Sequence changes at the interface of a nanobody with a Bradyrhizobium DUF1476 protein

The target was a DUF1476 domain-containing protein from an unclassified Bradyrhizobium, possibly one domain of it: MTTFDKREEAFEKKFALEADLKFKAEARGNRLFALWAAEQLGLTGDAAVAYAKEQLAAVFAEGGETAVIRKITGDFAAKGLNFTPDNIRIRWREFFAEALAQLKTGG

The starting binder was a 118-residue nanobody: QVQLVEYGGGSVQAGGYLRLSCVASGSTLSDYDVGWYRQAPGKERELVASIIAGDFTYYADSVKGRFTISRDNAKNTVYLQMNSLKPEDTAVYYCAADGWEKPGLEYWGQGTQVTVSS

Predicted structure:
């Protein structure tokens, strides 16, 4: 095994492990984000969970992320909340980072 | 609160197969992201397979093509079909569920031993 082979092998192992964490972080982050959106609309308890589930039901379908952001943007606007689609997308990415941090601490 | 119990562990020769079950009580597993993990002696626990919303699945590279995760909502059970077993698959296998009440608060089973002999 050459120096290049050792470096390539180590990089591939690290990358594969990070991909597993990214998958888990995406799933958890989606739930955190959807619950945050429900909270902005004043929803609590079972109503908040129902709203959140509805938004994520099609996240893996064709155009799902864009459709979810468009839907939430409209719901926010109907409540007088002035979030742009980009603001919402940034918030979604922040929840991914939070979920990733949780997973790294065993949580 | 959900409680999880793993079934189906045991001893098998290399090349054999086993089917693990993760049976839930107290809540519906269809509302949860469910993962199968394994931990061999002296090694870190690793994610083996997951099934999430819309029945989207994920597999670790080490098990792709050999293991299949599936869900049976009528039985409130998530399965891990393990084919073409190898000695390196020997581990305690755990299922874990991550839900909506508090994302990040995972519920874990007690684990089931899988032993693959050459």
């Amino acid at each position: 095994m050459t120096t290049f082979d050792k470096r390539e092998e180590a990089f591939e192992k690290k990358f594969a492990l990070e991909a597993d964490l990214k998958f888990k972080a995406e799933a958890r982050g989606n739930r955190l984000f959807a619950l945050w959106a429900a909270e902005q609309l004043g929803l609590t308890g079972d109503a908040a969970v129902a709203y959140a589930k509805e938004q994520l039901a099609a996240v893996f379908a064709e155009g799902g992320e864009t459709a979810v952001i468009r839907k939430i943007t409209g719901d926010f606007a109907a409540k007088g909340l002035n979030f742009t689609p980009d603001n919402i997308r940034i918030r979604w990415r922040e929840f991914f980072a939070e979920a990733l941090a949780q997973l790294k601490t065993g949580g | 609160q959900v409680q999880l119990v793993e079934y189906g562990g045991g001893s098998v020769q290399a090349g054999g197969y086993l089917r693990l079950s993760c049976v839930a009580s107290g809540s519906t597993l269809s509302d949860y992201d469910v993962g199968w993990y394994r931990q061999a002696p002296g090694k870190e626990r690793e994610l083996v397979a997951s099934i999430i919303a819309g029945d989207f699945t994920y597999y670790a590279d080490s098990v792709k093509g050999r293991f299949t995760i599936s869900r049976d909502n009528a039985k409130n059970t998530v399965y891990l079909q393990m084919n073409s077993l190898k000695p390196e698959d020997t581990a305690v296998y755990y299922c874990a569920a991550d839900g909506w009440e508090k994302p990040g608060l995972e519920y874990w089973g007690q684990g089931t031993q899988v032993t693959v002999s050459s």

The site was mostly helical. On the target, Phe23 and Phe60 offered aromatic surface near Asp20, while Lys24, Arg28 and Arg31 formed a basic strip, and Leu32, Leu35, Val49, Ala52 and Leu56 supplied aliphatic surface. The starting binder laid CDR2 against the phenylalanines, met the basic strip with Asp33, Asp98 and Glu106, and rested Trp100 and Pro103 of CDR3 on the aliphatic patch.

All structures and binding outcomes here were computational predictions, and none was measured. Residues are numbered sequentially along each chain, not by an antibody scheme. Each trial made one swap in the parent sequence, meaning the best binder up to that point, and was compared with it.

1. Asp33→Glu in CDR1 was predicted to improve binding. The binder's aspartate had packed against target Arg31 and formed a salt bridge with it; glutamate kept the bridge without the packing. The extra methylene may have let the carboxylate meet the arginine more comfortably, although no new contact accounted for the gain. Glu33 was carried forward.

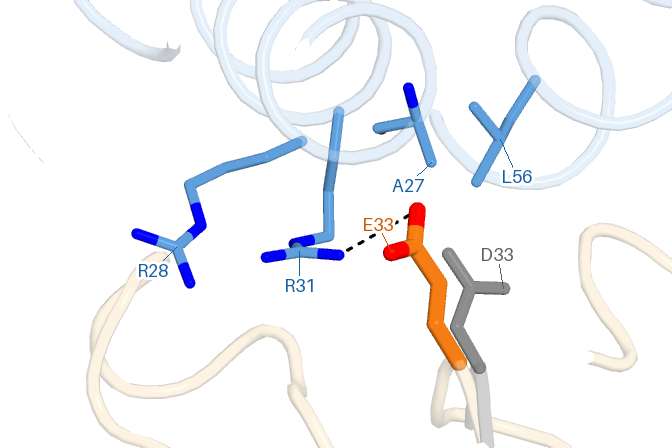
Asp33→Glu beside target Ala27, Arg28, Arg31 and Leu56, with the old side chain gray, the new one orange and target residues blue. Each close-up shows one of several predicted models, with close polar atoms joined by dashes; the text counts only contacts that most of the models share.

2. Tyr58→Arg in CDR2 ranked lower. The tyrosine had hydrogen-bonded to target Asp20 and packed against both Asp20 and Phe23. Arginine could in principle pair with that aspartate, but the variant could not be placed reliably on the target, so its contacts were unknown. Tyr58 stayed.

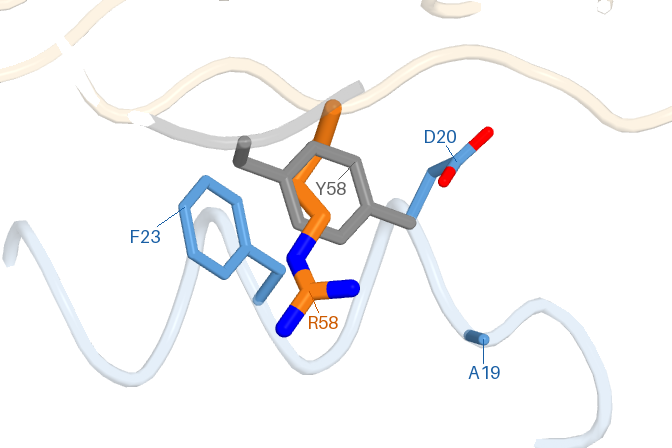
Tyr58→Arg with target Ala19, Asp20 and Phe23.

3. Glu101→Arg in CDR3 was favored by the calculation. The glutamate had made no consistent contact, whereas arginine formed a salt bridge with target Asp46 and packed on Val49. Reversing the charge probably suited this acidic edge of the site. Some packing shifted elsewhere, including the loss of binder Trp100's contact with target Leu35. Arg101 joined the parent sequence.

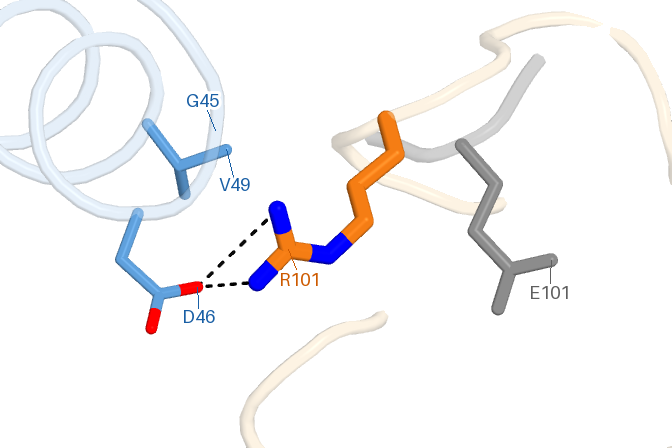
Glu101→Arg with target Gly45, Asp46 and Val49.

4. Tyr58→Phe was predicted to impair binding. The ring still lay against target Phe23, but the hydrogen bond to Asp20 disappeared with the hydroxyl. Since the side chains differ only by that group, the comparison suggested that the polar contact mattered in its own right. The tyrosine was retained.

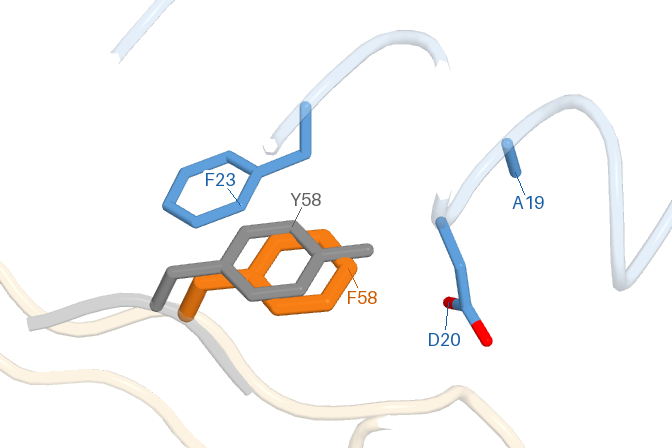
Tyr58→Phe with target Ala19, Asp20 and Phe23.

5. Tyr58→Arg, now in the parent sequence carrying Arg101, was strongly disfavored. Again no dependable binding orientation emerged. A flexible cation was apparently a poor substitute for a ring that both covered target Phe23 and held a hydroxyl at Asp20, and the swap was dropped.

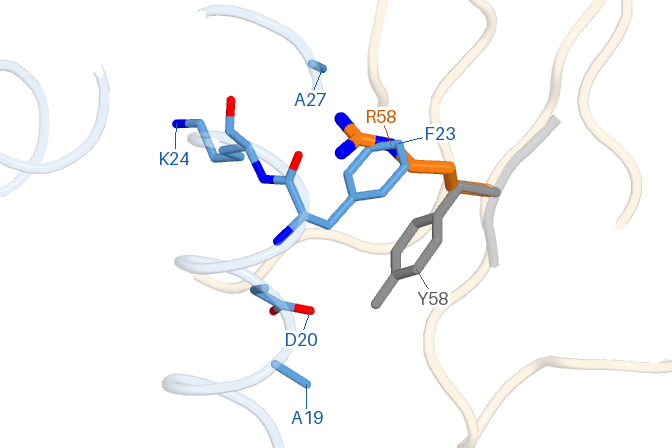
Tyr58→Arg, with the variant laid onto the earlier design's pose, beside target Ala19, Asp20, Phe23, Lys24 and Ala27.

6. Arg101→Met was inferior by the score. Methionine preserved the packing on target Val49 but could not form the salt bridge to Asp46. Together with trial 3, this pointed to the positive charge as a useful feature beyond a long side chain alone. Arg101 remained.

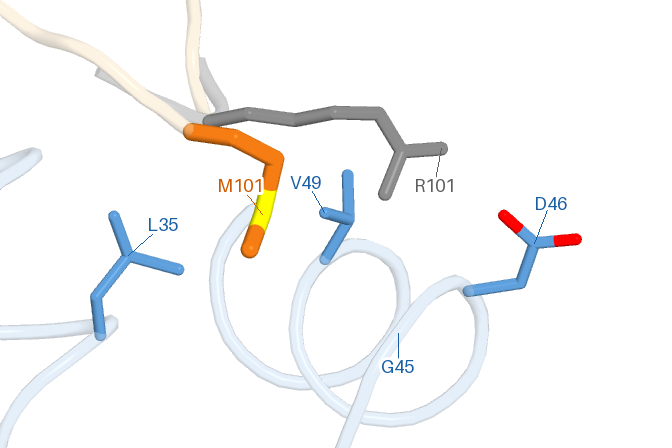
Arg101→Met with target Leu35, Gly45, Asp46 and Val49.

7. Gly104→Arg in CDR3 ranked far lower. The glycine had only grazed target Arg28 and Gln102, and the variant's placement was too uncertain to interpret. Added bulk, or a positive charge beside Arg28, might have been responsible. The parent sequence was unchanged.

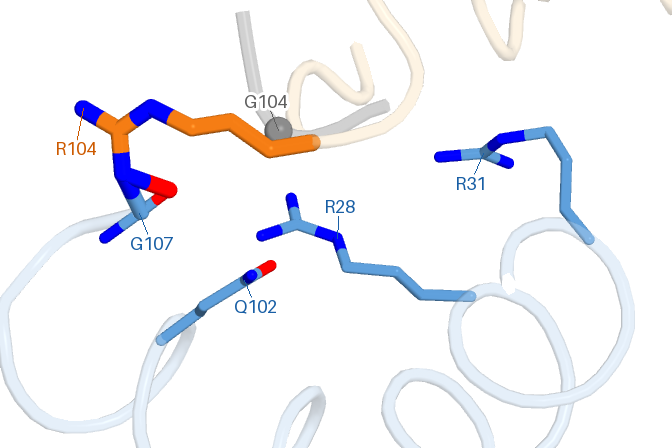
Gly104→Arg with target Arg28, Arg31, Gln102 and Gly107.

8. Gly104→Gln was predicted to be strongly deleterious. Glutamine merely brushed target Arg31, Leu32 and Leu35. Elsewhere, binder Leu47 lost its packing on target Asp20 and Phe23, and binder Ser50 also left Phe23, although binder Phe56 gained contact with that ring. Because a neutral side chain was also costly, the loop probably depended on glycine's small size or backbone freedom. Gly104 was kept.

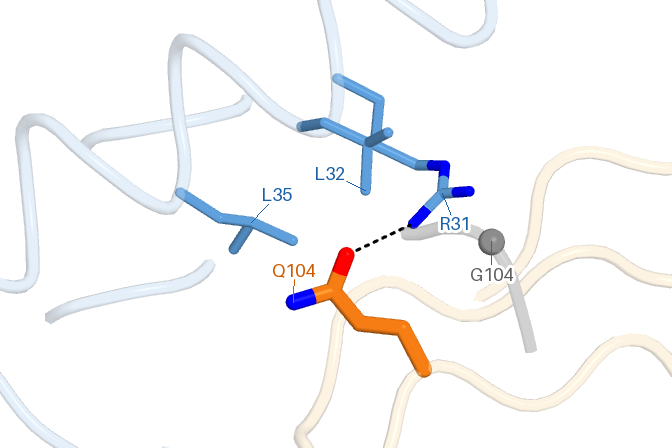
Gly104→Gln, with the old binder laid onto the new pose, beside target Arg31, Leu32 and Leu35.

9. For Gly99→Asp in CDR3, the calculation gave a much lower ranking. Glycine had lightly touched target Arg31, and aspartate made no persistent target contact. The added charge thus found no partner and may have disturbed the loop next to the binder's own Asp98, though the contacts did not establish a cause. The swap was discarded.

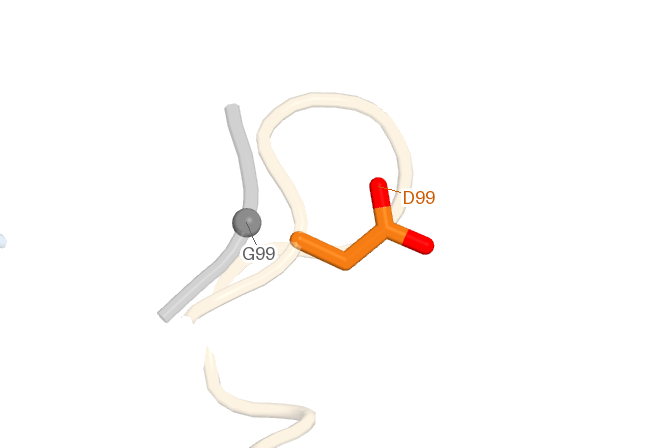
Gly99→Asp, with no target residue close enough to be drawn.

10. Ser50→Tyr in CDR2 was predicted to improve binding greatly. Serine had packed only on target Phe23, while tyrosine reached both Phe23 and Lys24. The larger ring plausibly filled space against the phenylalanine and the aliphatic stem of the lysine. Binder Leu47 moved its packing from target Phe23 to Lys24, and binder Phe56 picked up Phe23. Tyr50 was adopted, even though binder Ala53 lost contact with target Leu56 and binder Lys43 came near the like-charged target Lys13.

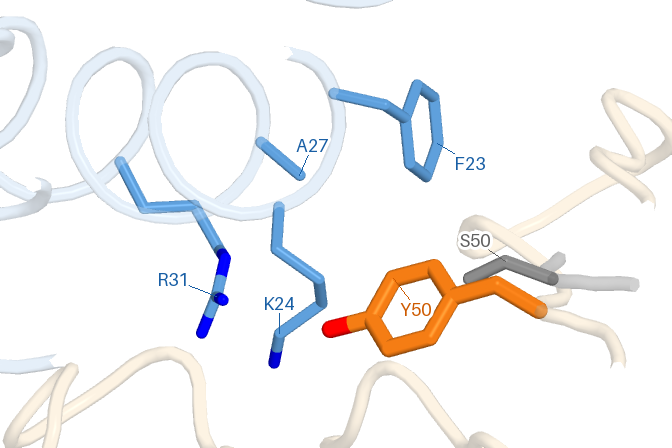
Ser50→Tyr with target Phe23, Lys24, Ala27 and Arg31.

11. Glu106→Asp in CDR3 was markedly inferior by the score. Both salt bridges, to target Lys24 and Arg28, survived. However, binder Asp31 lost its bridge to target Lys53, binder Leu47 and Pro103 lost packing on target Lys24 and Arg31 respectively, and binder Glu46 approached the like-charged target Asp20. The shorter side chain may have held its partners at the expense of the surrounding fit. Glu106 stayed.

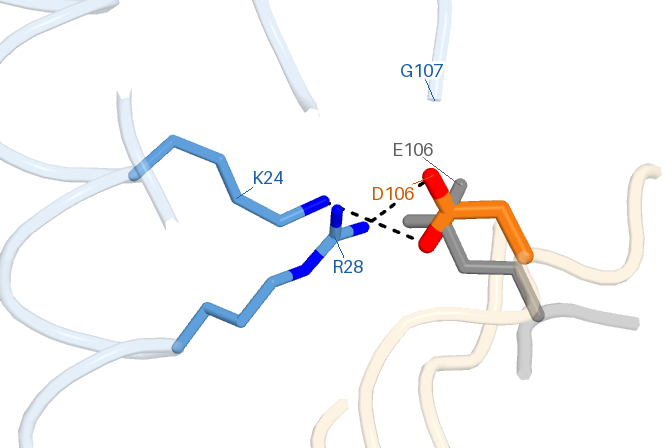
Glu106→Asp with target Lys24, Arg28 and Gly107.

12. Tyr58→Arg, this time alongside Tyr50, ranked far below the parent sequence. Tyrosine had hydrogen-bonded to both the side chain and backbone of target Asp20. Arginine instead packed on target Phe23 and Phe60, without pairing with the aspartate, and the binder shifted. New backbone hydrogen bonds from binder Arg45 and Leu47 evidently did not compensate, and binder Tyr37 lost its hydrogen bond to target Lys24. Tyr58 was again retained.

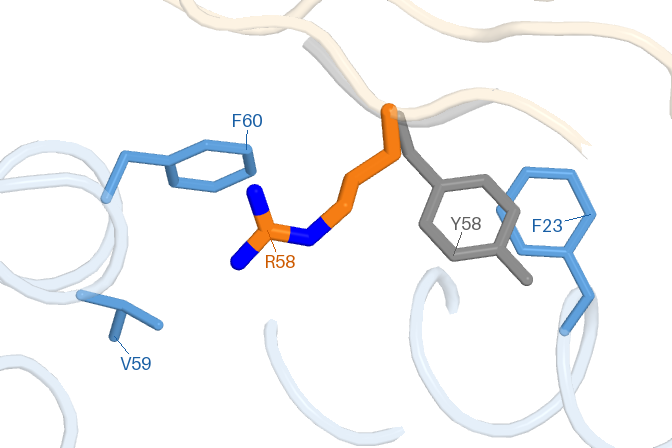
Tyr58→Arg, with the old binder laid onto the new pose, beside target Phe23, Val59 and Phe60.

13. Gly99→Ser was predicted to be beneficial. In this parent sequence the glycine made a backbone hydrogen bond to target Arg31, and serine preserved it. At target Lys53, a backbone hydrogen bond with binder Ser30 replaced the salt bridge from binder Asp31. A small neutral side chain may have steadied the loop where aspartate had not fitted, but the contacts offered no clear explanation. Ser99 was carried forward.

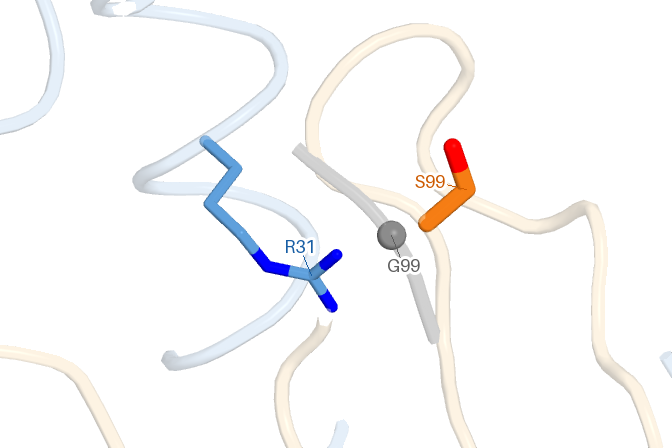
Gly99→Ser with target Arg31.

14. Glu33→Arg was heavily disfavored by the calculation. Glutamate had been packing against target Arg31 as well as forming a salt bridge with it. The variant had no trustworthy pose, but replacing that pair with two positive charges would be expected to cause repulsion. Glu33 remained.

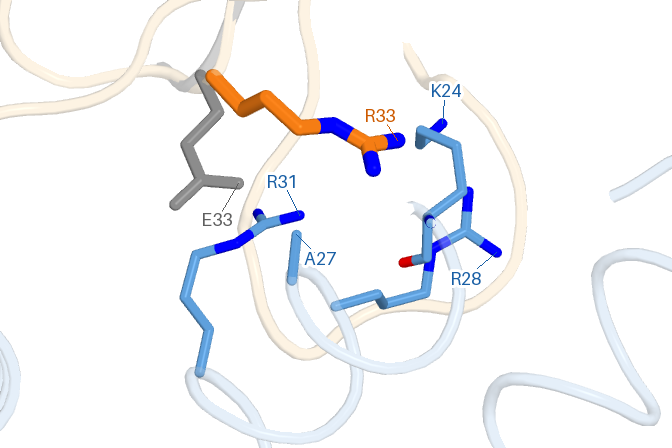
Glu33→Arg, with the variant laid onto the earlier design's pose, beside target Lys24, Ala27, Arg28 and Arg31.

15. Glu33→Pro was predicted to impair binding severely, and it too left the binder's position unresolved. Proline removed the carboxylate that paired with target Arg31 and may also have strained the backbone. Loss of the acid was the feature it shared with the arginine variant. The swap was not kept.

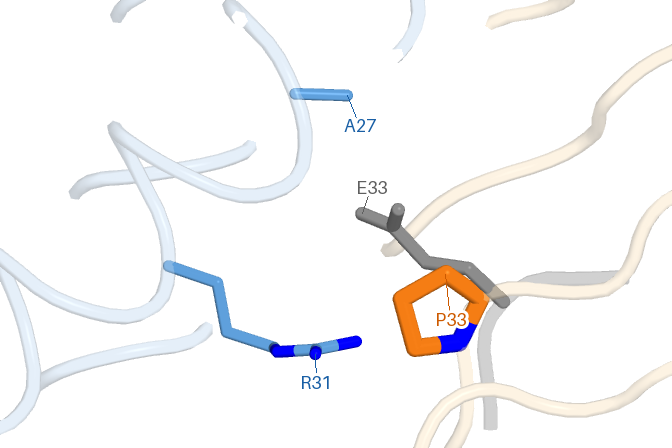
Glu33→Pro with target Ala27 and Arg31.

16. Asp31→Thr in CDR1 ranked much lower. The binder's aspartate had no stable target contact at this stage, and threonine only just reached target Lys53. So small a change in contacts did not explain the result; loop shape or longer-range attraction to the lysine might have contributed. Asp31 stayed.

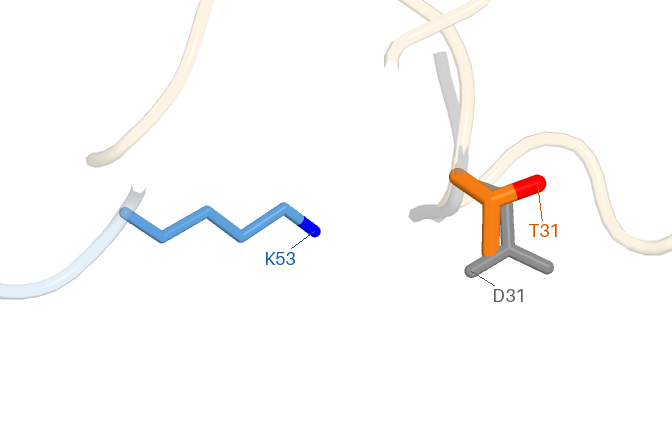
Asp31→Thr with target Lys53.

The best design came from trial 13 and combined Asp33→Glu, Ser50→Tyr, Gly99→Ser and Glu101→Arg. It ranked far above the starting nanobody, and its interface was predicted with confidence.

Its sequence was: QVQLVEYGGGSVQAGGYLRLSCVASGSTLSDYEVGWYRQAPGKERELVAYIIAGDFTYYADSVKGRFTISRDNAKNTVYLQMNSLKPEDTAVYYCAADSWRKPGLEYWGQGTQVTVSS

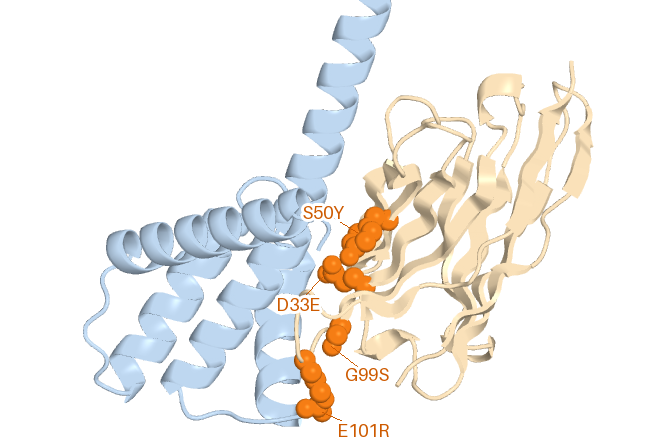
The final complex, with the target pale blue, the binder pale orange and the side chains that differ from the start as orange spheres.

Overall, the predictions favored aromatic side chains around target Phe23, with binder Tyr50 extending to target Lys24 and binder Tyr58 offering its hydroxyl to target Asp20. They favored acids facing the basic strip, where glutamate outranked aspartate at binder positions 33 and 106, and an arginine at binder position 101 opposite target Asp46. Binder Phe56, Asp98, Trp100 and Pro103 also carried the modelled interface, the first on the two phenylalanines, the second on the two arginines and the others on the aliphatic patch, but they were never varied. Within CDR3, the calculation preferred small neutral residues: serine at 99 and glycine at 104. It argued against removing the acid at binder position 31 or 33, replacing Tyr58 with phenylalanine or arginine, losing the positive charge at 101, putting aspartate at 99, or adding a long side chain at 104.